Interviewer: What surface of the target does this nanobody cover?

Designer: It covers the exposed edge of the N-terminal strand of a bacterial GNAT superfamily N-acetyltransferase, together with the helix beside it. All structures here are computed, and each verdict on binding is predicted from the modelled interface, not measured.

Interviewer: Here are the sequences, numbered sequentially along each chain, with no antibody scheme.

Target: MCQIRKCSAADFERVVTLLRQLWPTKSLDQKRLKTVWDRALTNSSQHLICAIDGGDLVGFASMSIKNNLWAEGFLGHVDELIVTENSRGQGIGTALVEHLVGIAEQAGCVRLELDSAFHREEAHGFYESKGFKQRAYMFTRVL

Starting nanobody: DVQLQASGGGSVQAGGSLRLSCVASQNIDSFDKMGWYRQVPGSQRERVALIIKNVSILAGSVEGRFTISRDNAKNSIYLQMNNLKPEDSAVYYCRALGKRVYWGQGTQVTVSS

Predicted complex (target, then binder):
Amino acid sequence: MCQIRKCSAADFERVVTLLRQLWPTKSLDQKRLKTVWDRALTNSSQHLICAIDGGDLVGFASMSIKNNLWAEGFLGHVDELIVTENSRGQGIGTALVEHLVGIAEQAGCVRLELDSAFHREEAHGFYESKGFKQRAYMFTRVL
Amino acid sequence: DVQLQASGGGSVQAGGSLRLSCVASQNIDSFDKMGWYRQVPGSQRERVALIIKNVSILAGSVEGRFTISRDNAKNSIYLQMNNLKPEDSAVYYCRALGKRVYWGQGTQVTVSS
């Protein structure tokens, strides 16, 4: 039985392993990442969610809640969602999304949003099957 | 139509355990998700636990104390409630999402100090 729960400080190393799967070409600075992780664990507007199966961390999701003028309310931004490859197709991704929906609803969010890179076509299909719709381009600028 | 029969409520002292059962009138694999909700007088129903296939989600207030499980052969889901606290006292409802939302009847859980 896989269980979705709030991540704790002890989950960091195993979540890093999943994040390397999500970002295979990104050079991760684990000390900086730990600093970000620790901030997120104590920030009431950030939510870190872990999926555990037989003691193994098999999935991770995160969300930030922000006050937004266009939404005329709070919105949840799903920042990461990853299920380890060997555990896909078992409802874990759906359960992670549903858990974030529950948190967002309880916080009074009027919508969820996320960004997904153009090449992630399988992820696009998954999100669309969960009621997300493609809406806008994301533009970035390095500072 | 779909029937959900909840049972297993009762009175226990704080620290005790109870196990709730919900039997569906059809194969529970046909539901997108099932779960347990609870309600105290004057409040909205709150989600306690969900199960989607073999993945479970627990509310933060019961995480580590409650477990949700399923038995497809018995068309049932269960809520094992351990280390019960007075604030867990509520009417507990089984819920399933299929073609529409189905609710079971409530079962009362009372935890005394």

How do they meet at the outset?

Designer: Mostly through the binder's CDR2. Its N54 and S56 form backbone hydrogen bonds with the target strand at C2 and I4. Binder I52 rests on the helix, while V55 and I57 reach both strand and helix. Outside CDR2, binder K33 forms a salt bridge with target E98, and binder R47 hydrogen-bonds to that residue's backbone.

Interviewer: The first step is I57A. What happens?

Designer: The design is far more likely to bind, by the model, and becomes the current lead. Isoleucine touches target I4, A95 and H99. Alanine keeps I4 and H99, and binder L50 now settles against target E98. The smaller side chain probably relieves crowding between strand and helix, letting its neighbours seat better.

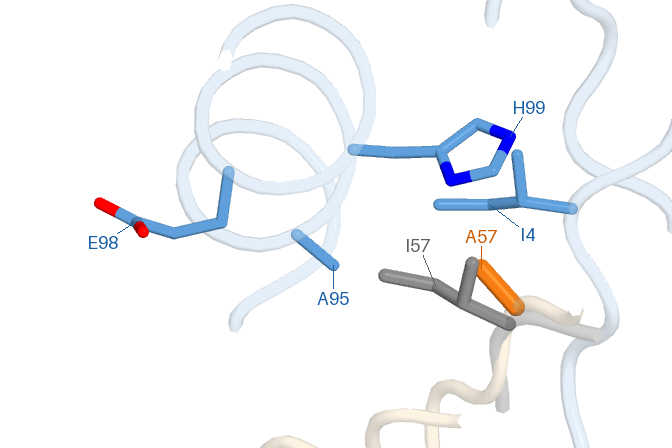
Binder substitution I57A beside target I4, A95, E98 and H99, with the old side chain gray, the new one orange and target residues blue. Dashes in these pictures mark polar contacts in a single prediction; a bond that most other predictions lack is treated as absent in the text.

Interviewer: What does I52L do on that background?

Designer: It makes binding far less likely in the model, so I52 stays. Isoleucine lies against target T94, A95 and E98, whereas the leucine variant has no reliable placement. The two are equally large but branch at different carbons, which suggests that this helix surface is sensitive to shape.

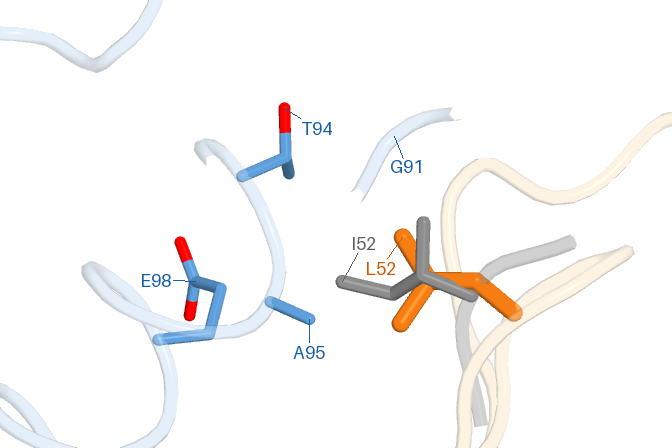
Binder substitution I52L with target G91, T94, A95 and E98.

Interviewer: And N54R+L58Y?

Designer: By the model, this pair is less likely to bind, and it is dropped. Arginine keeps the backbone bond to target C2, adding a salt bridge with target D53 and a hydrogen bond to Q90. Binder L58 only grazes target I4 and H99, while tyrosine leans on Q3. These added contacts don't explain the decline, and neither substitution can be singled out.

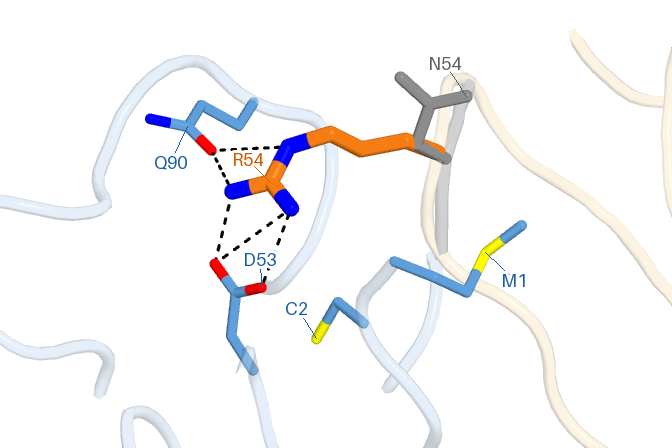
Binder substitution N54R with target M1, C2, D53 and Q90.

Interviewer: How does A57Y fare?

Designer: The model finds it far less likely to bind, so the current lead stands. Alanine fits against target I4 and H99, but with tyrosine no dependable complex emerges. A bulky aromatic ring presumably lacks room where even isoleucine seems too large.

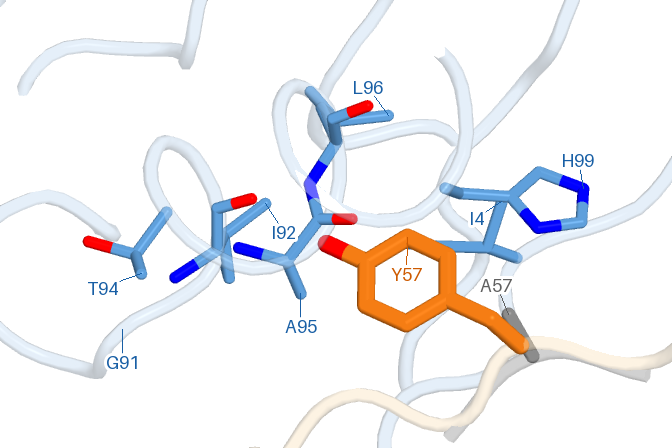
The A57Y variant overlaid on the earlier design's pose, near target I4, I92, A95, L96 and H99.

Interviewer: What about L50F+N54R?

Designer: Binding is more likely, by the model, and both substitutions carry forward. Where leucine reaches only target E98, phenylalanine spreads across A95, E98 and H99. R54 retains the backbone bond to target C2, touches M1 and pairs with the negatively charged D53, while binder I51 loses its hold on M1. Broader coverage of the helix by a flat ring is a plausible reason, but this step doesn't separate the two effects.

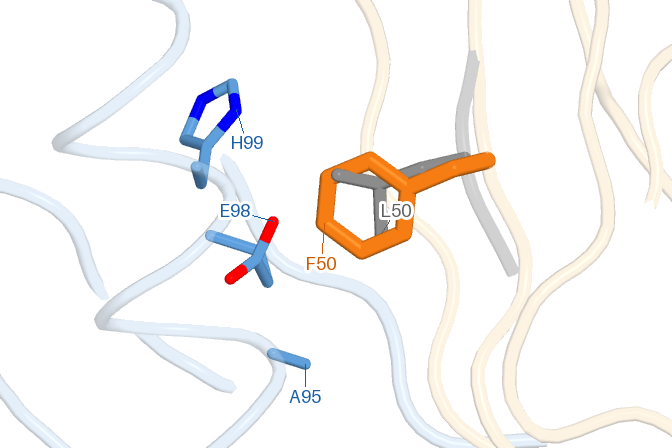
Binder substitution L50F with target A95, E98 and H99.

Interviewer: What comes of F50V+I51L?

Designer: A design predicted to be far less likely to bind, which is set aside. In the current lead, F50 covers target A95, E98 and H99, and I51 just brushes target M1. The variant cannot be positioned with any certainty. Valine may be too short to replace the ring, though I51L could contribute too.

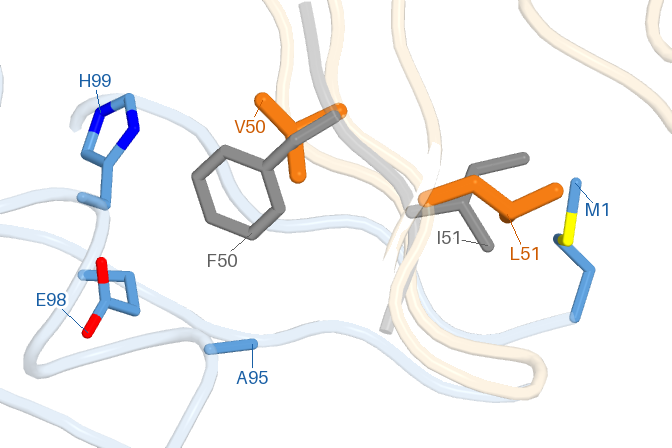
Binder substitutions F50V+I51L with target M1, A95, E98 and H99.

Interviewer: And S56W?

Designer: It is about as likely to bind as the current lead, by the model, and isn't adopted. Tryptophan keeps serine's backbone bonds to target C2 and I4 and adds contact with M1 and Q3. The main chain seems to do the important work here, with the extra surface adding little.

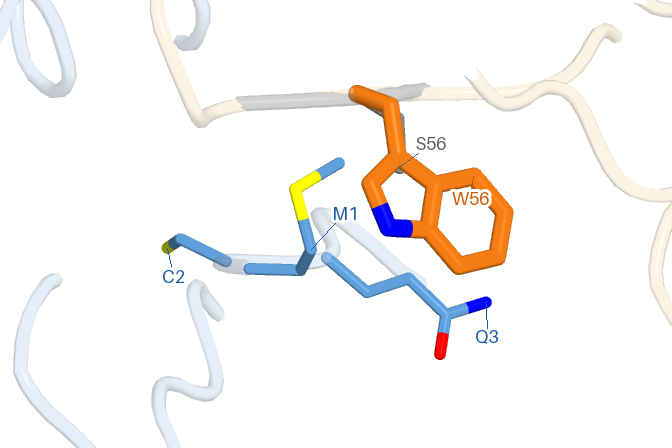
Binder substitution S56W with target M1, C2 and Q3.

Interviewer: How does A57Y+L58Q turn out?

Designer: Far less likely to bind, according to the model, so nothing changes. A57 nestles against target I4 and H99, with binder L58 skimming H99, and the variant finds no convincing position. Tyrosine at 57 has a similar effect alone, so its bulk is probably enough to explain this. We learn little about glutamine.

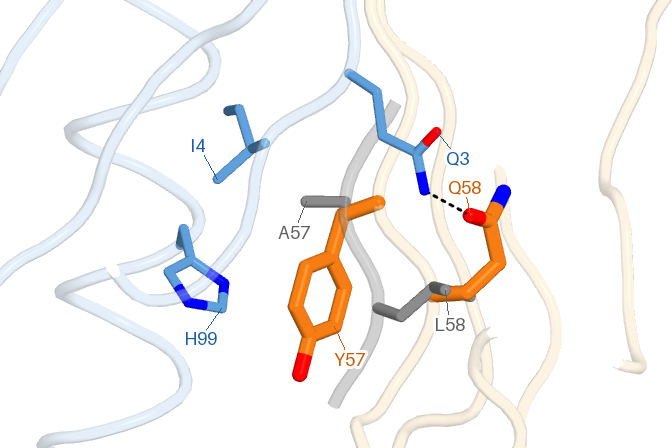
Binder substitutions A57Y+L58Q with target Q3, I4 and H99.

Interviewer: What does F50G do?

Designer: In the model it leaves the design far less likely to bind, and F50 is retained. The ring's contacts with target A95, E98 and H99 disappear, and glycine makes no lasting contact of its own. Binder R54 gains a hydrogen bond to target Q90, evidently without compensating. This lone substitution supports the ring's importance, although glycine's flexibility may also unsettle the backbone.

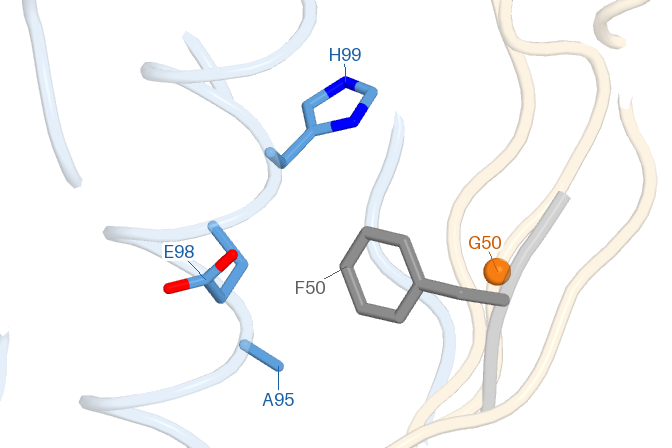
Binder substitution F50G with target A95, E98 and H99.

Interviewer: What about A57R+L58Y?

Designer: The model rates this pair far less likely to bind, and it is discarded. In place of A57's fit against target I4 and H99, and L58's faint touch on H99, there is no trustworthy arrangement to inspect. Arginine would put a long, charged side chain into a tight, largely nonpolar spot, consistent with a size limit at 57. L58Y may add to the cost.

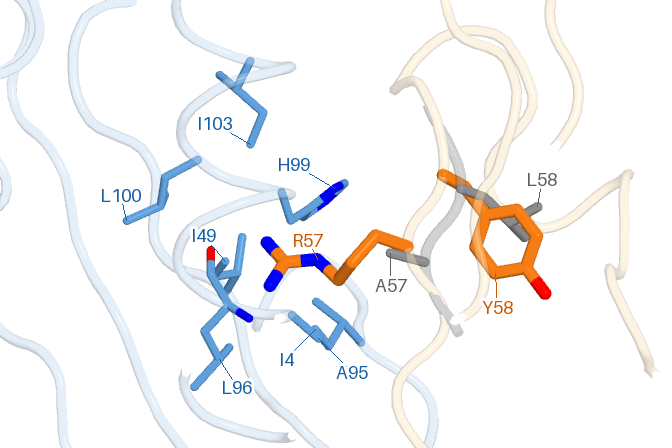
The A57R+L58Y variant overlaid on the earlier design's pose, near target I4, A95, L96, H99 and L100.

Interviewer: And S56F+L58Y?

Designer: That design is less likely to bind, by the model, so the current lead holds. Phenylalanine preserves the backbone bonds to target C2 and I4 and rests on M1. Tyrosine grazes target Q3 as well as H99, and binder R54 gains a hydrogen bond to target Q90. Since position 56 tolerates tryptophan and every variant containing L58Y falls behind, I suspect the tyrosine, but it isn't isolated.

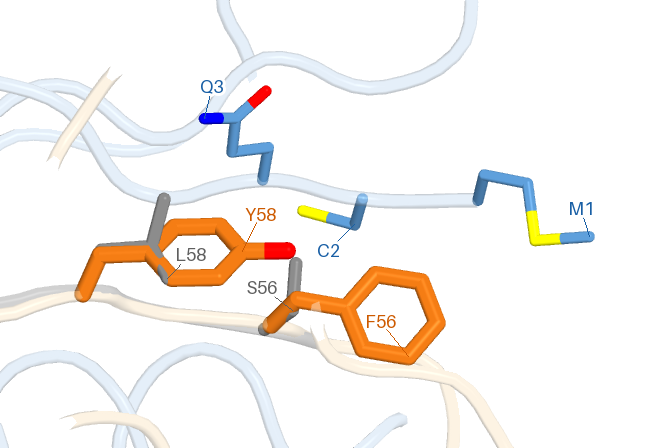
Binder substitutions S56F+L58Y with target M1, C2 and Q3.

Interviewer: How does I52F+V55A compare?

Designer: Binding becomes far less likely, the model predicts, and neither is kept. I52 sits on target T94, A95 and E98, while V55 fills the space among target C2, I4, I92 and A95. The variant has no well-defined placement. Phenylalanine might crowd the helix and alanine might leave a hydrophobic gap, so either or both could be responsible.

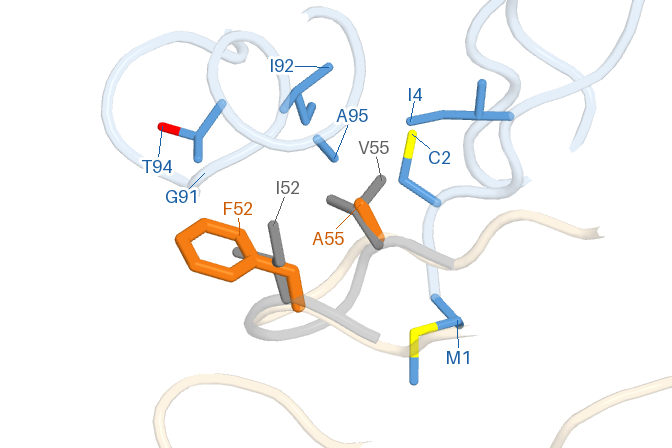
Binder substitutions I52F+V55A with target C2, I4, I92, T94 and A95.

Interviewer: What happens with S56W+L97D?

Designer: The pair is more likely to bind, by the model, and becomes the current lead. W56 again adds target M1 and Q3 to the backbone pairing, and binder R54 picks up the hydrogen bond to target Q90. Binder position 97, in CDR3, makes no persistent target contact as leucine or aspartate. Because S56W alone changes little on the same background, L97D appears to matter, by itself or with tryptophan. The contacts don't show how.

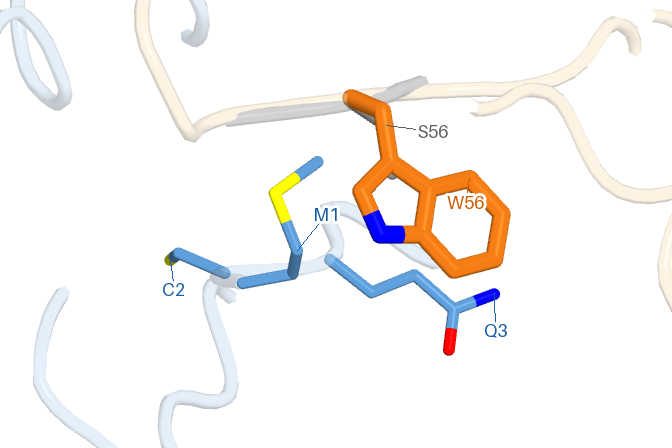
Binder substitution S56W beside target M1, C2 and Q3.

Interviewer: And W56G from there?

Designer: The predicted likelihood of binding is about the same, and W56 stays. Glycine gives up target M1 and Q3 but maintains the backbone bonds to C2 and I4. Elsewhere, binder E63 meets target K6, and binder R54 loses its bond to Q90. Swapping the largest residue for the smallest to so little effect reinforces the idea that 56 works through its backbone.

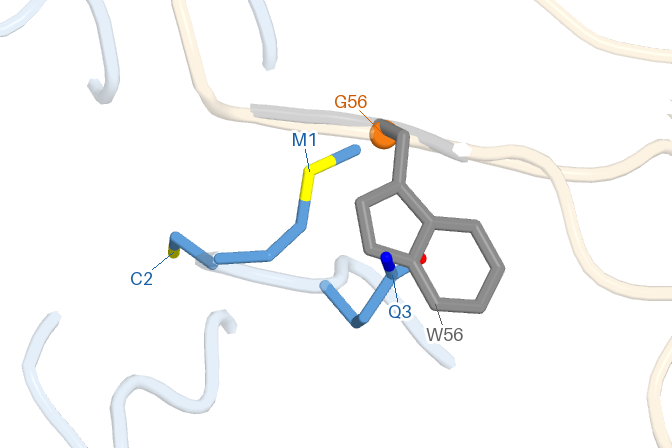
Binder substitution W56G with target M1, C2 and Q3.

Interviewer: What does V55I bring?

Designer: A design neither more nor less likely to bind to any clear degree, by the model, so V55 remains. Isoleucine keeps valine's contacts with target C2, I4, I92 and A95 and also reaches G91. This hydrophobic patch apparently accepts an extra carbon without rewarding it.

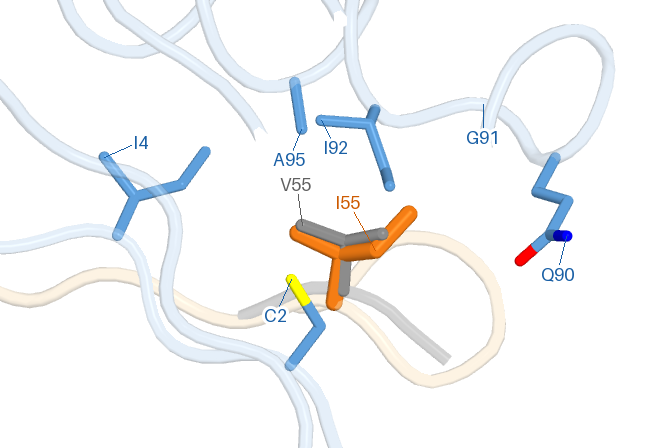
Binder substitution V55I with target C2, I4, G91, I92 and A95.

Interviewer: How about L58V?

Designer: The model makes it more likely to bind, and it is kept. Leucine lightly brushes target I4 and H99, and valine brushes only H99, so contacts don't account for the gain. A compact, beta-branched residue might help set the backbone beside binder A57, but that is conjecture.

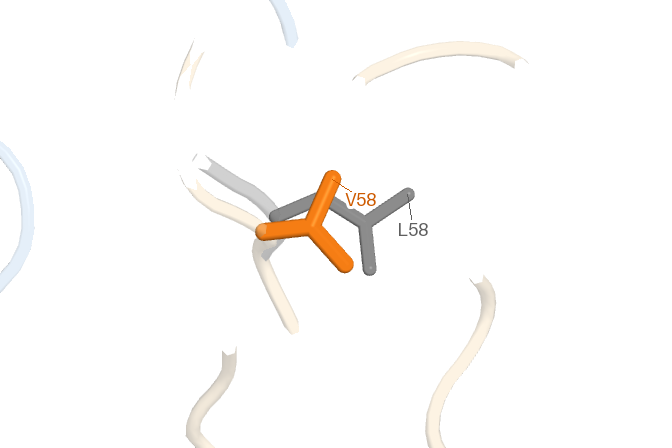
Close-up of binder substitution L58V.

Interviewer: Which design comes out best overall?

Designer: The one carrying L50F+N54R+S56W+I57A+L58V+L97D. By the model it is far more likely to bind than the start, and its interface is predicted with confidence.

Final nanobody: DVQLQASGGGSVQAGGSLRLSCVASQNIDSFDKMGWYRQVPGSQRERVAFIIKRVWAVAGSVEGRFTISRDNAKNSIYLQMNNLKPEDSAVYYCRADGKRVYWGQGTQVTVSS

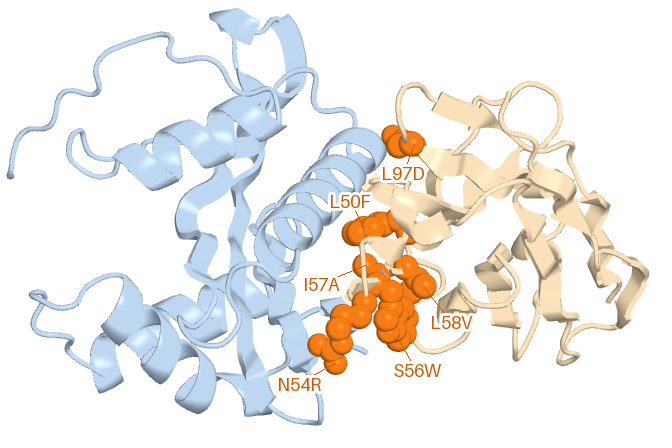
The whole final complex, with the target pale blue, the binder pale orange and side chains that differ from the start as orange spheres.

Interviewer: So what does this target want from a binder?

Designer: The predictions favor backbone pairing with its strand and closely fitted nonpolar side chains against its helix. Binder positions 54 and 56 supply the pairing to target C2 and I4, and 56 accepts serine, tryptophan or glycine. R54's salt bridge to target D53 is absent from the final model, so I wouldn't depend on it. Around this core, binder K33 and R47 offer positive charge to target E98, and binder E63 reaches target R5 and K6.

For the fit itself, they favor an aromatic ring at binder position 50, isoleucine at 52, valine or isoleucine at 55, and a small alanine at 57. Valine at 58 and, alongside W56, aspartate at 97 also help, for unclear reasons. They argue against bulk at 57, removing the ring at 50, reshaping 52 and, more tentatively, tyrosine at 58. Extra contacts alone are a poor guide to predicted binding on this surface.